Designing a minibinder for a GNAT family acetyltransferase

The target is an acetyltransferase (GNAT) family protein from Eubacteriales, possibly just one domain of it: MYLKELWLCNDNDIYALFQSFPANENGFMNEAKDMPRDIFKQWVQKSEQAAMGIGLPAWKVPQTTYVLFNNDNKAVGVFKLRHYLNENLRNGSGHIGFGIGAAFRRQGYATAGLKLCLEKAKERGIDLAYLSCYKYNTGSLKAMLNCGAYIDHEDEQEYYTRIPLK

The starting binder, our first template, is: SIAAFEAREKVAVAAEDVEGLKKIFKELEQYLKDNPLSGKEKDRVFSLMSIIILRAGVFEERQRQ

The predicted pose of the binder on its target:
Amino acid sequence: MYLKELWLCNDNDIYALFQSFPANENGFMNEAKDMPRDIFKQWVQKSEQAAMGIGLPAWKVPQTTYVLFNNDNKAVGVFKLRHYLNENLRNGSGHIGFGIGAAFRRQGYATAGLKLCLEKAKERGIDLAYLSCYKYNTGSLKAMLNCGAYIDHEDEQEYYTRIPLK
Amino acid sequence: SIAAFEAREKVAVAAEDVEGLKKIFKELEQYLKDNPLSGKEKDRVFSLMSIIILRAGVFEERQRQ
């Protein structure tokens, strides 16, 4: 299984995955929900500019969106890697957000994909990966813990986790 | 509420209402200033603002042609 940068994916291979997520599932935001194919294709192509930091609104940092493909070359999940933290990310969602397609859950894809995404983070010089999840989202927390996360702190709704990459 | 903004965005997109989308965007900017939001709530607002920028841009290009 492997990660591929969103802009390198054939949009036909990934459209169904992106439509299978709601717009917001457990804090994982899916901007592509309900996009017509022509808008989706443009959105896929624009993701390279976002990774280069080109044309970003003030509240965004450069971000690489990856698609996780299984050994049958099916798109099964999405992993977002922010290249660095602004104040909102430091105190919130952190470096990495991810979602696994509903049909592909409970097959180890979250853990496997997160390990691959953490290698990408390490290559960028991130020494301590910031993540978070809602407390009720035990699947996401388990994937983080399986990848060496510790709970740094919590509020009423969320765990804020860290994964050392050294 | 953030849900109310999301519902308004869907209606404006269905109507290809560029001016409506621009109005929603400005209201979201003010909403961020006026309200203490959690990290997840901010993500939700920022995601909606990003969708609005994309959709309005597409509709503006079509309307110029």

Every structure and outcome here comes from computation, not measurement.

Step 1 makes binder substitutions F46W and V58W, and predicted affinity falls. In the template's third helix, F46 rests against target W59 and V58 against target I39. The variant cannot be placed reliably, so too much bulk is only a guess. The template stays.

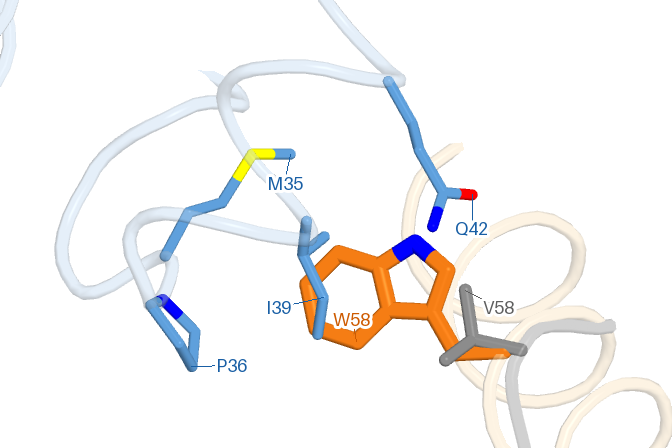
V58W laid onto the earlier pose near target I39 and Q42, with the old side chain gray, the new one orange and target residues blue. Dashes in these pictures mark polar contacts in a single prediction; the text counts only contacts that most of the models share.

Step 2 tries K40P and K42E, and predicted affinity falls sharply. Binder K40 lies against target G27 and Y134, hydrogen-bonds to S132 and forms a salt bridge with E158, while binder K42 hydrogen-bonds to target N88. The discarded variant has no dependable pose. Losing the lysines could explain that, as could proline straining the third helix.

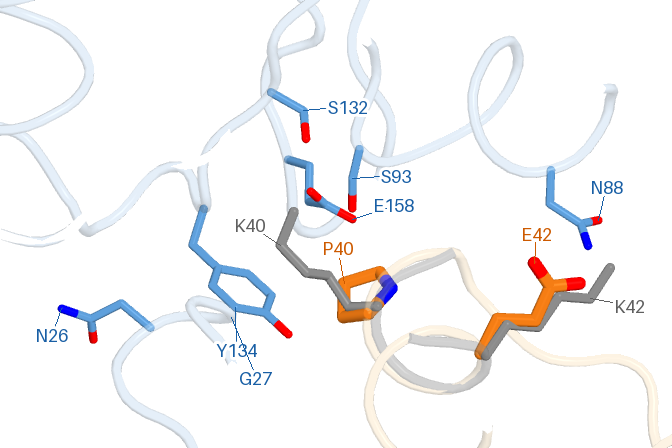
K40P and K42E laid onto the earlier pose, with target N88, S132, Y134 and E158.

With R55Q and R62V in step 3, predicted affinity holds steady. Binder R55 only skims target K33 through P36 and I39, and glutamine just brushes I39. Position 62 has no lasting contact either way. Neither arginine seems essential here, and the template is unchanged.

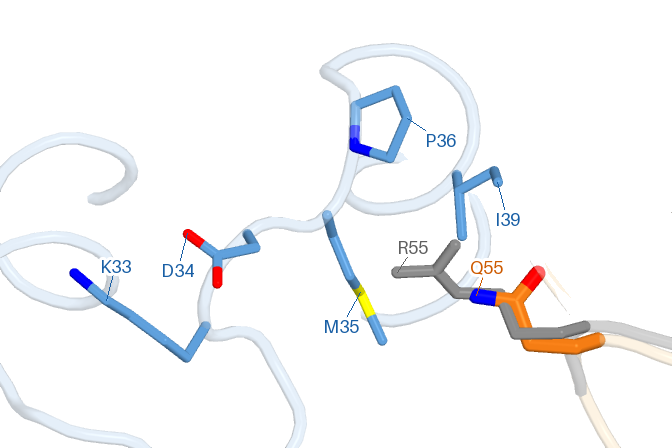
R55Q with target K33, D34, M35, P36 and I39.

Step 4 introduces K10R and R44E, and predicted affinity rises. Binder R44 leans on target M29, whereas E44 also meets G27 and Y134 and hydrogen-bonds to N24 and Y134. R10, in the first helix, merely grazes target A23. Binder E6 and K40 also gain contacts, with target N24 and C133 respectively. Glutamate's hydrogen bonds are a plausible cause, though untested alone. This becomes the template.

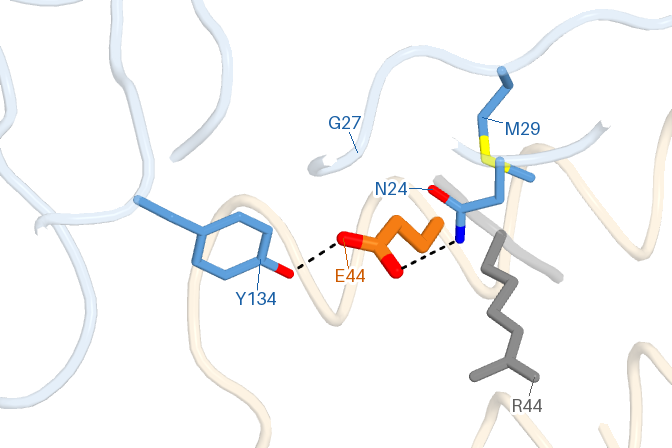
R44E with target N24, G27, M29 and Y134.

Predicted affinity falls steeply in step 5, with R10Q and L48F. Binder R10 and L48 have only faint contacts, with target A23 and M29 respectively, and their replacements have none that persist. Binder E6 also lets go of target N24, and K40 of C133. These modest changes hardly explain the drop, and both substitutions are discarded.

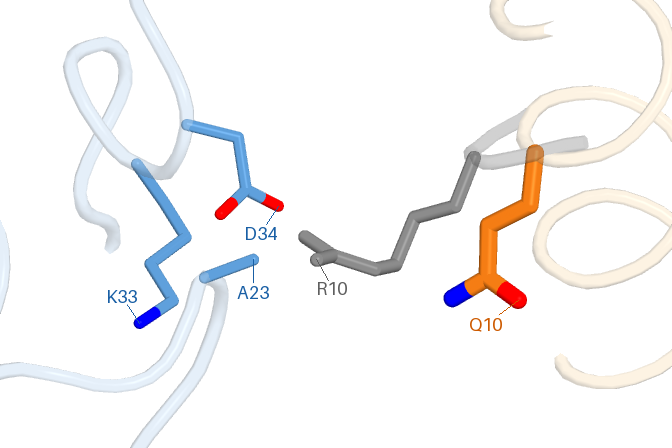
R10Q with target A23, K33 and D34.

Step 6 pairs D43T with E44N, and predicted affinity falls a long way. In the template, binder D43 hydrogen-bonds to target S93, and E44 to target N24 and Y134. The variant's placement is uncertain. Disturbed hydrogen bonding or the poorer helix propensity of the new residues may contribute. Neither is kept.

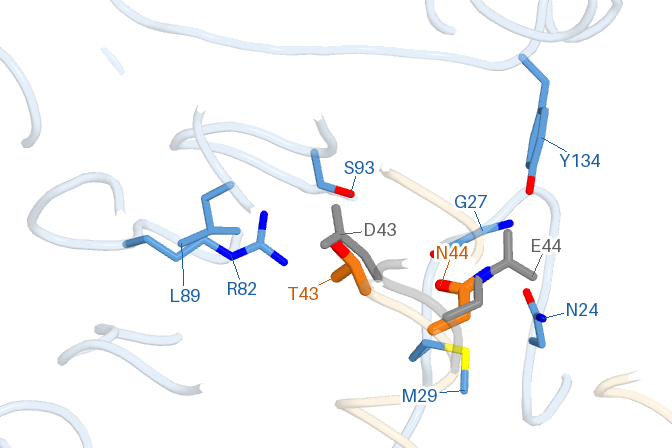
D43T and E44N with target N24, M29, S93 and Y134.

For L48W and M49F in step 7, predicted affinity falls heavily. Binder L48 grazes target M29, and M49 sits against target W59. Rigid rings might fit poorly where more flexible chains do, but no trustworthy pose is available to check this. The template stands.

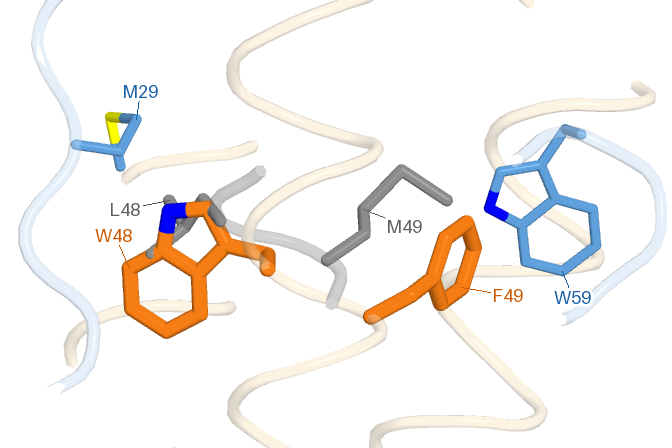
L48W and M49F with target M29 and W59.

Step 8 tests E6S and F46Y, and predicted affinity falls. The short serine loses binder E6's hydrogen bond and packing with target N24. Y46 stays against target W59 but gives up phenylalanine's contact with N88, and binder D43 loses its bond to the backbone of target S93. Either substitution could be responsible, and both are dropped.

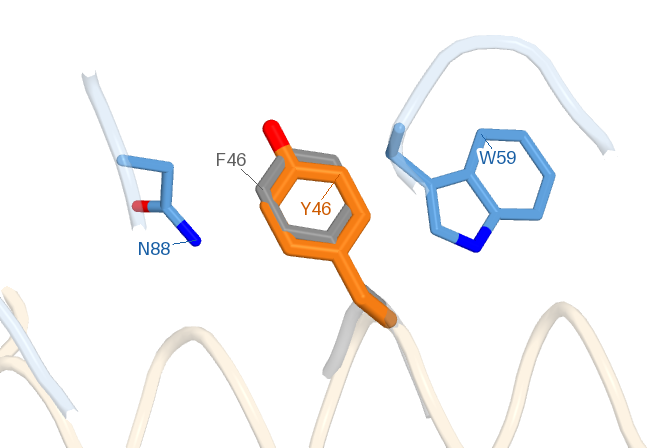
F46Y with target W59 and N88.

In step 9, E44Y and V58I make predicted affinity fall sharply. Binder Y44 touches target N24 and M29 but lacks glutamate's hydrogen bonds and its reach to G27 and Y134. Binder E6 also leaves target N24, while I58 meets target I39 just as valine does. The contacts point toward position 44 without isolating it. We keep the template.

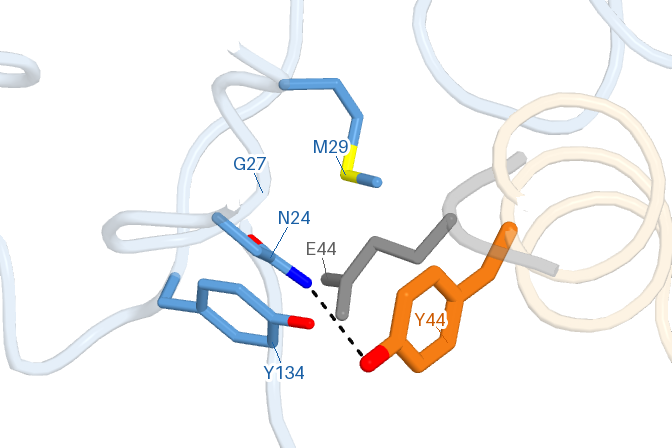
E44Y with target N24, G27, M29 and Y134.

Step 10 brings E6K and F46T, and predicted affinity falls far below the template's. One reverses a binder charge beside target N24, and the other replaces the ring against target W59 and N88 with a short, branched side chain. Lost packing is plausible, but the variant has no reliable pose and is set aside.

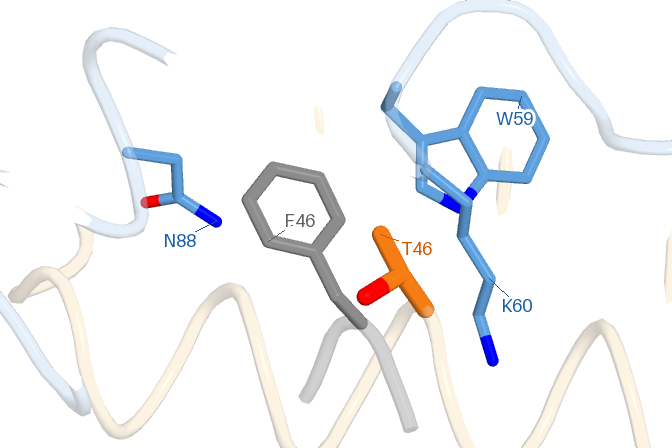
F46T with target W59, K60 and N88.

Predicted affinity is essentially level after step 11, which makes S38G and I53M. Binder S38, in a loop, hydrogen-bonds to target E158, which glycine only brushes. Methionine takes over isoleucine's contact with target W59. The loop's hydrogen bond looks dispensable, and the template carries on.

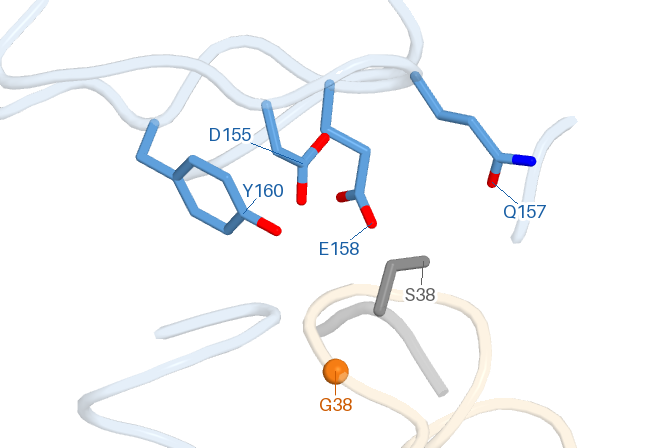
S38G with target Q157, E158 and Y160.

Step 12 combines R10W and R55Y, and predicted affinity rises. In the template, binder R55 hydrogen-bonds to the backbone of target E31 and K33. Tyrosine instead settles against I39, a suitably nonpolar partner for a ring. Position 10 trades a faint touch on target A23 for one on K33. The pose shifts, giving binder K40 and R62 salt bridges with target E158 and D38 respectively, while binder E6 leaves target N24. The gain may reflect this whole rearrangement, and both substitutions enter the template.

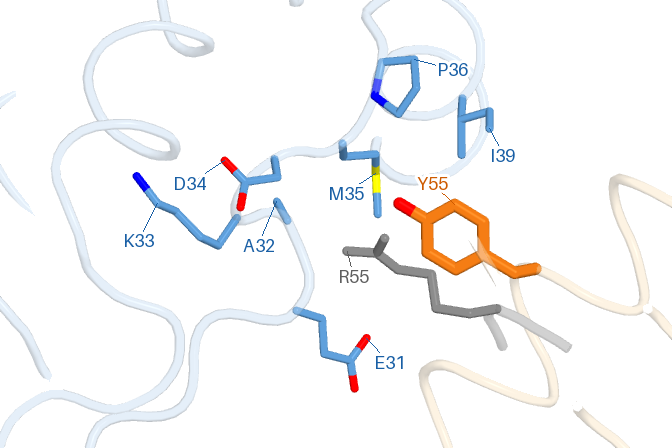
R55Y with target E31, K33, M35 and I39.

With F25M and I51V in step 13, predicted affinity rises. Binder F25, in the second helix, contacts target W59, but methionine does not, and binder I53 loses W59 too. V51 preserves isoleucine's contact with target E31, which gains a hydrogen bond from binder S50. The contacts offer no clear explanation. Both substitutions are carried forward.

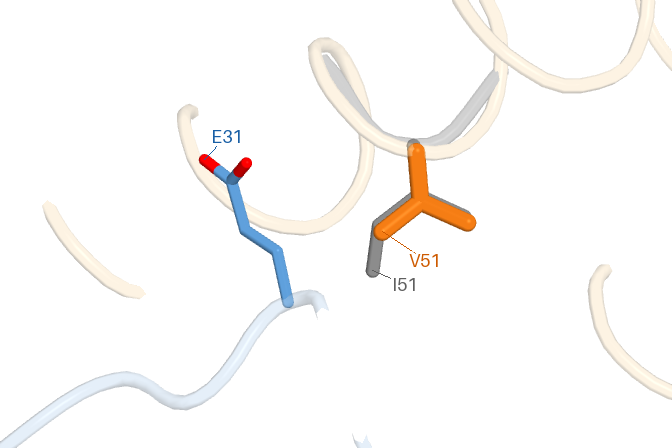
I51V with target E31.

Step 14 makes E44F and L54F, and predicted affinity rises. Binder L54 meets target M35, I39 and W43, and phenylalanine extends this to Q42 and K46, probably covering the largely nonpolar patch more fully. F44 lies against target N24 and M29, giving up the hydrogen bond to N24. Binder F46 regains target N88, while K40 trades its salt bridge for a backbone hydrogen bond to target E158. Tyrosine at 44 makes similar contacts in step 9, so F54 or the shifted pose may account for the difference. This is the new template.

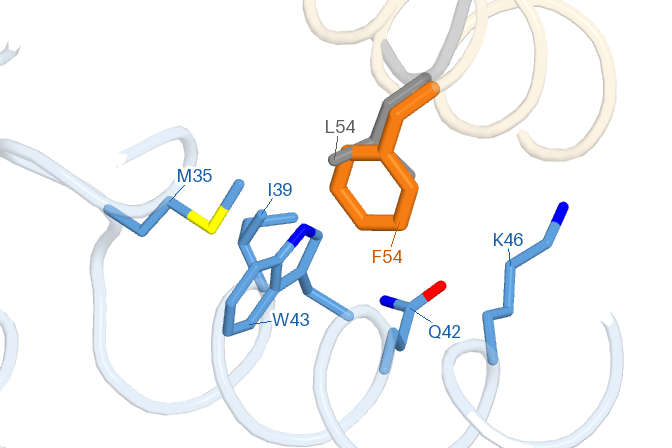
L54F with target M35, I39, Q42, W43 and K46.

F46M and R62I, in step 15, leave predicted affinity about where it is. Binder M46 holds target W59 but not N88, and I62 forfeits the salt bridge with target D38. Binder K40 adds a hydrogen bond to target S132. The lost contacts seem minor or compensated, and the template stays.

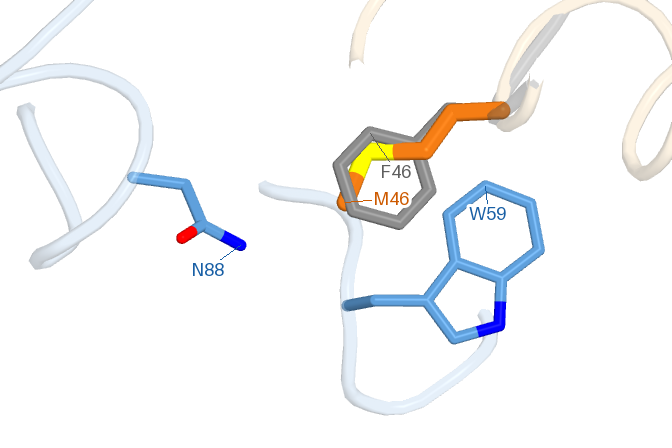
F46M with target W59 and N88.

Step 16 tries D43N and F54Y, and predicted affinity falls. Binder N43 retains aspartate's contacts with target M29 and S93. Y54 keeps phenylalanine's neighbors and adds hydrogen bonds to the backbone of target I39 and W43, while binder K40 loses its backbone bond to target E158. Burying a hydroxyl may cost more than the new bonds repay. Neither substitution is adopted.

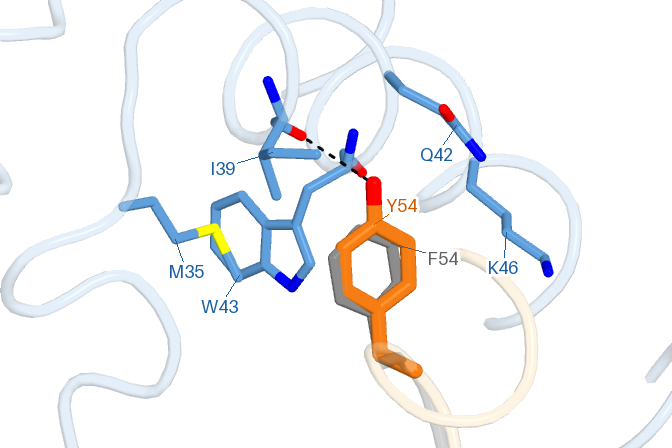
F54Y with target M35, I39, Q42, W43 and K46.

In step 17, K42L and D43L produce no real change in predicted affinity. The binder's hydrogen bonds to target N88 and S93 disappear, but L42 rests against N88 and L43 still meets M29. Nonpolar contact apparently suffices, which suggests that step 6's drop involves more than losing the bond to S93. The template is retained.

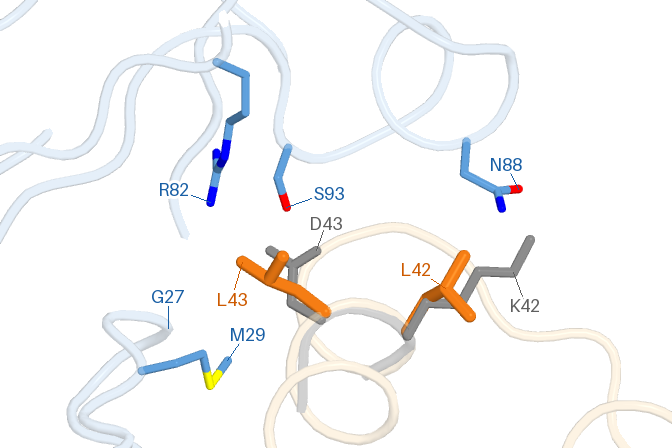
K42L and D43L with target M29, N88 and S93.

Step 18 makes F46L and M49Q, and predicted affinity stays flat. Both new binder residues still touch target W59, although positions 42 and 46 lose target N88. Binder K40 picks up target S93 and C133, perhaps compensating. The template is unchanged.

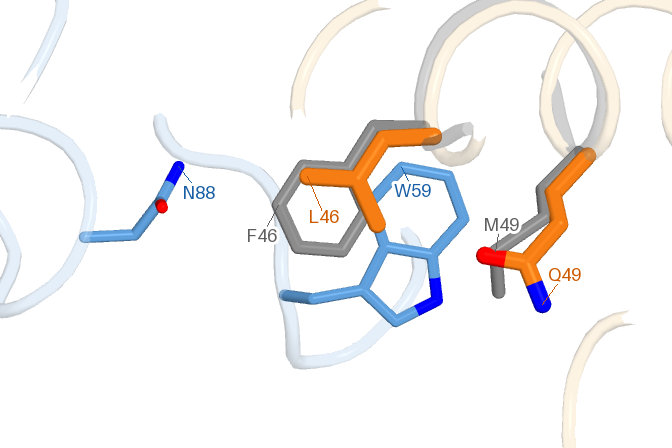
F46L and M49Q with target W59 and N88.

The best design overall comes from step 14 and carries K10W, F25M, R44F, I51V, L54F and R55Y. Its modelled interface is confident, and its predicted affinity is far above that of the start: SIAAFEAREWVAVAAEDVEGLKKIMKELEQYLKDNPLSGKEKDFVFSLMSVIIFYAGVFEERQRQ

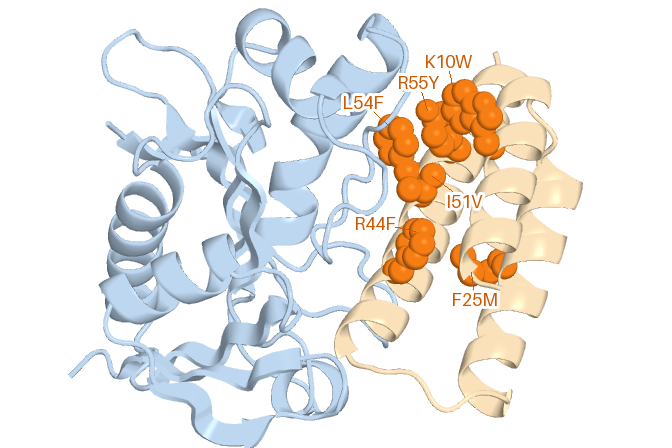
The final complex, with the target pale blue, the binder pale orange and side chains that differ from the start as orange spheres.

The predictions favor a binder whose third helix carries the interface. Since substitutions come in pairs, individual preferences remain inferences. At one end, they favor keeping binder K40, whose long chain and polar groups engage target G27, S132, Y134 and E158. Toward the other, they favor aromatic F54 and Y55 over target M35 and I39, with the ring at 54 also reaching target W43.

In between, binder positions 43, 44 and 47 cover target M29, and V51 meets target E31. Aspartate or leucine serves at 43, while 44 suits glutamate in the earlier pose and phenylalanine in the later one. Binder positions 46, 49 and 53 surround target W59, with phenylalanine, methionine or leucine accepted at 46, methionine or glutamine at 49, and isoleucine or methionine at 53. The polar contacts of binder S38, K42 and R62 look optional.

The predictions discourage designs with proline at binder position 40, large rings at 48, tryptophan, tyrosine or threonine at 46, or tyrosine at 54. Overall, they favor well-fitted packing along this helix more consistently than extra hydrogen bonds.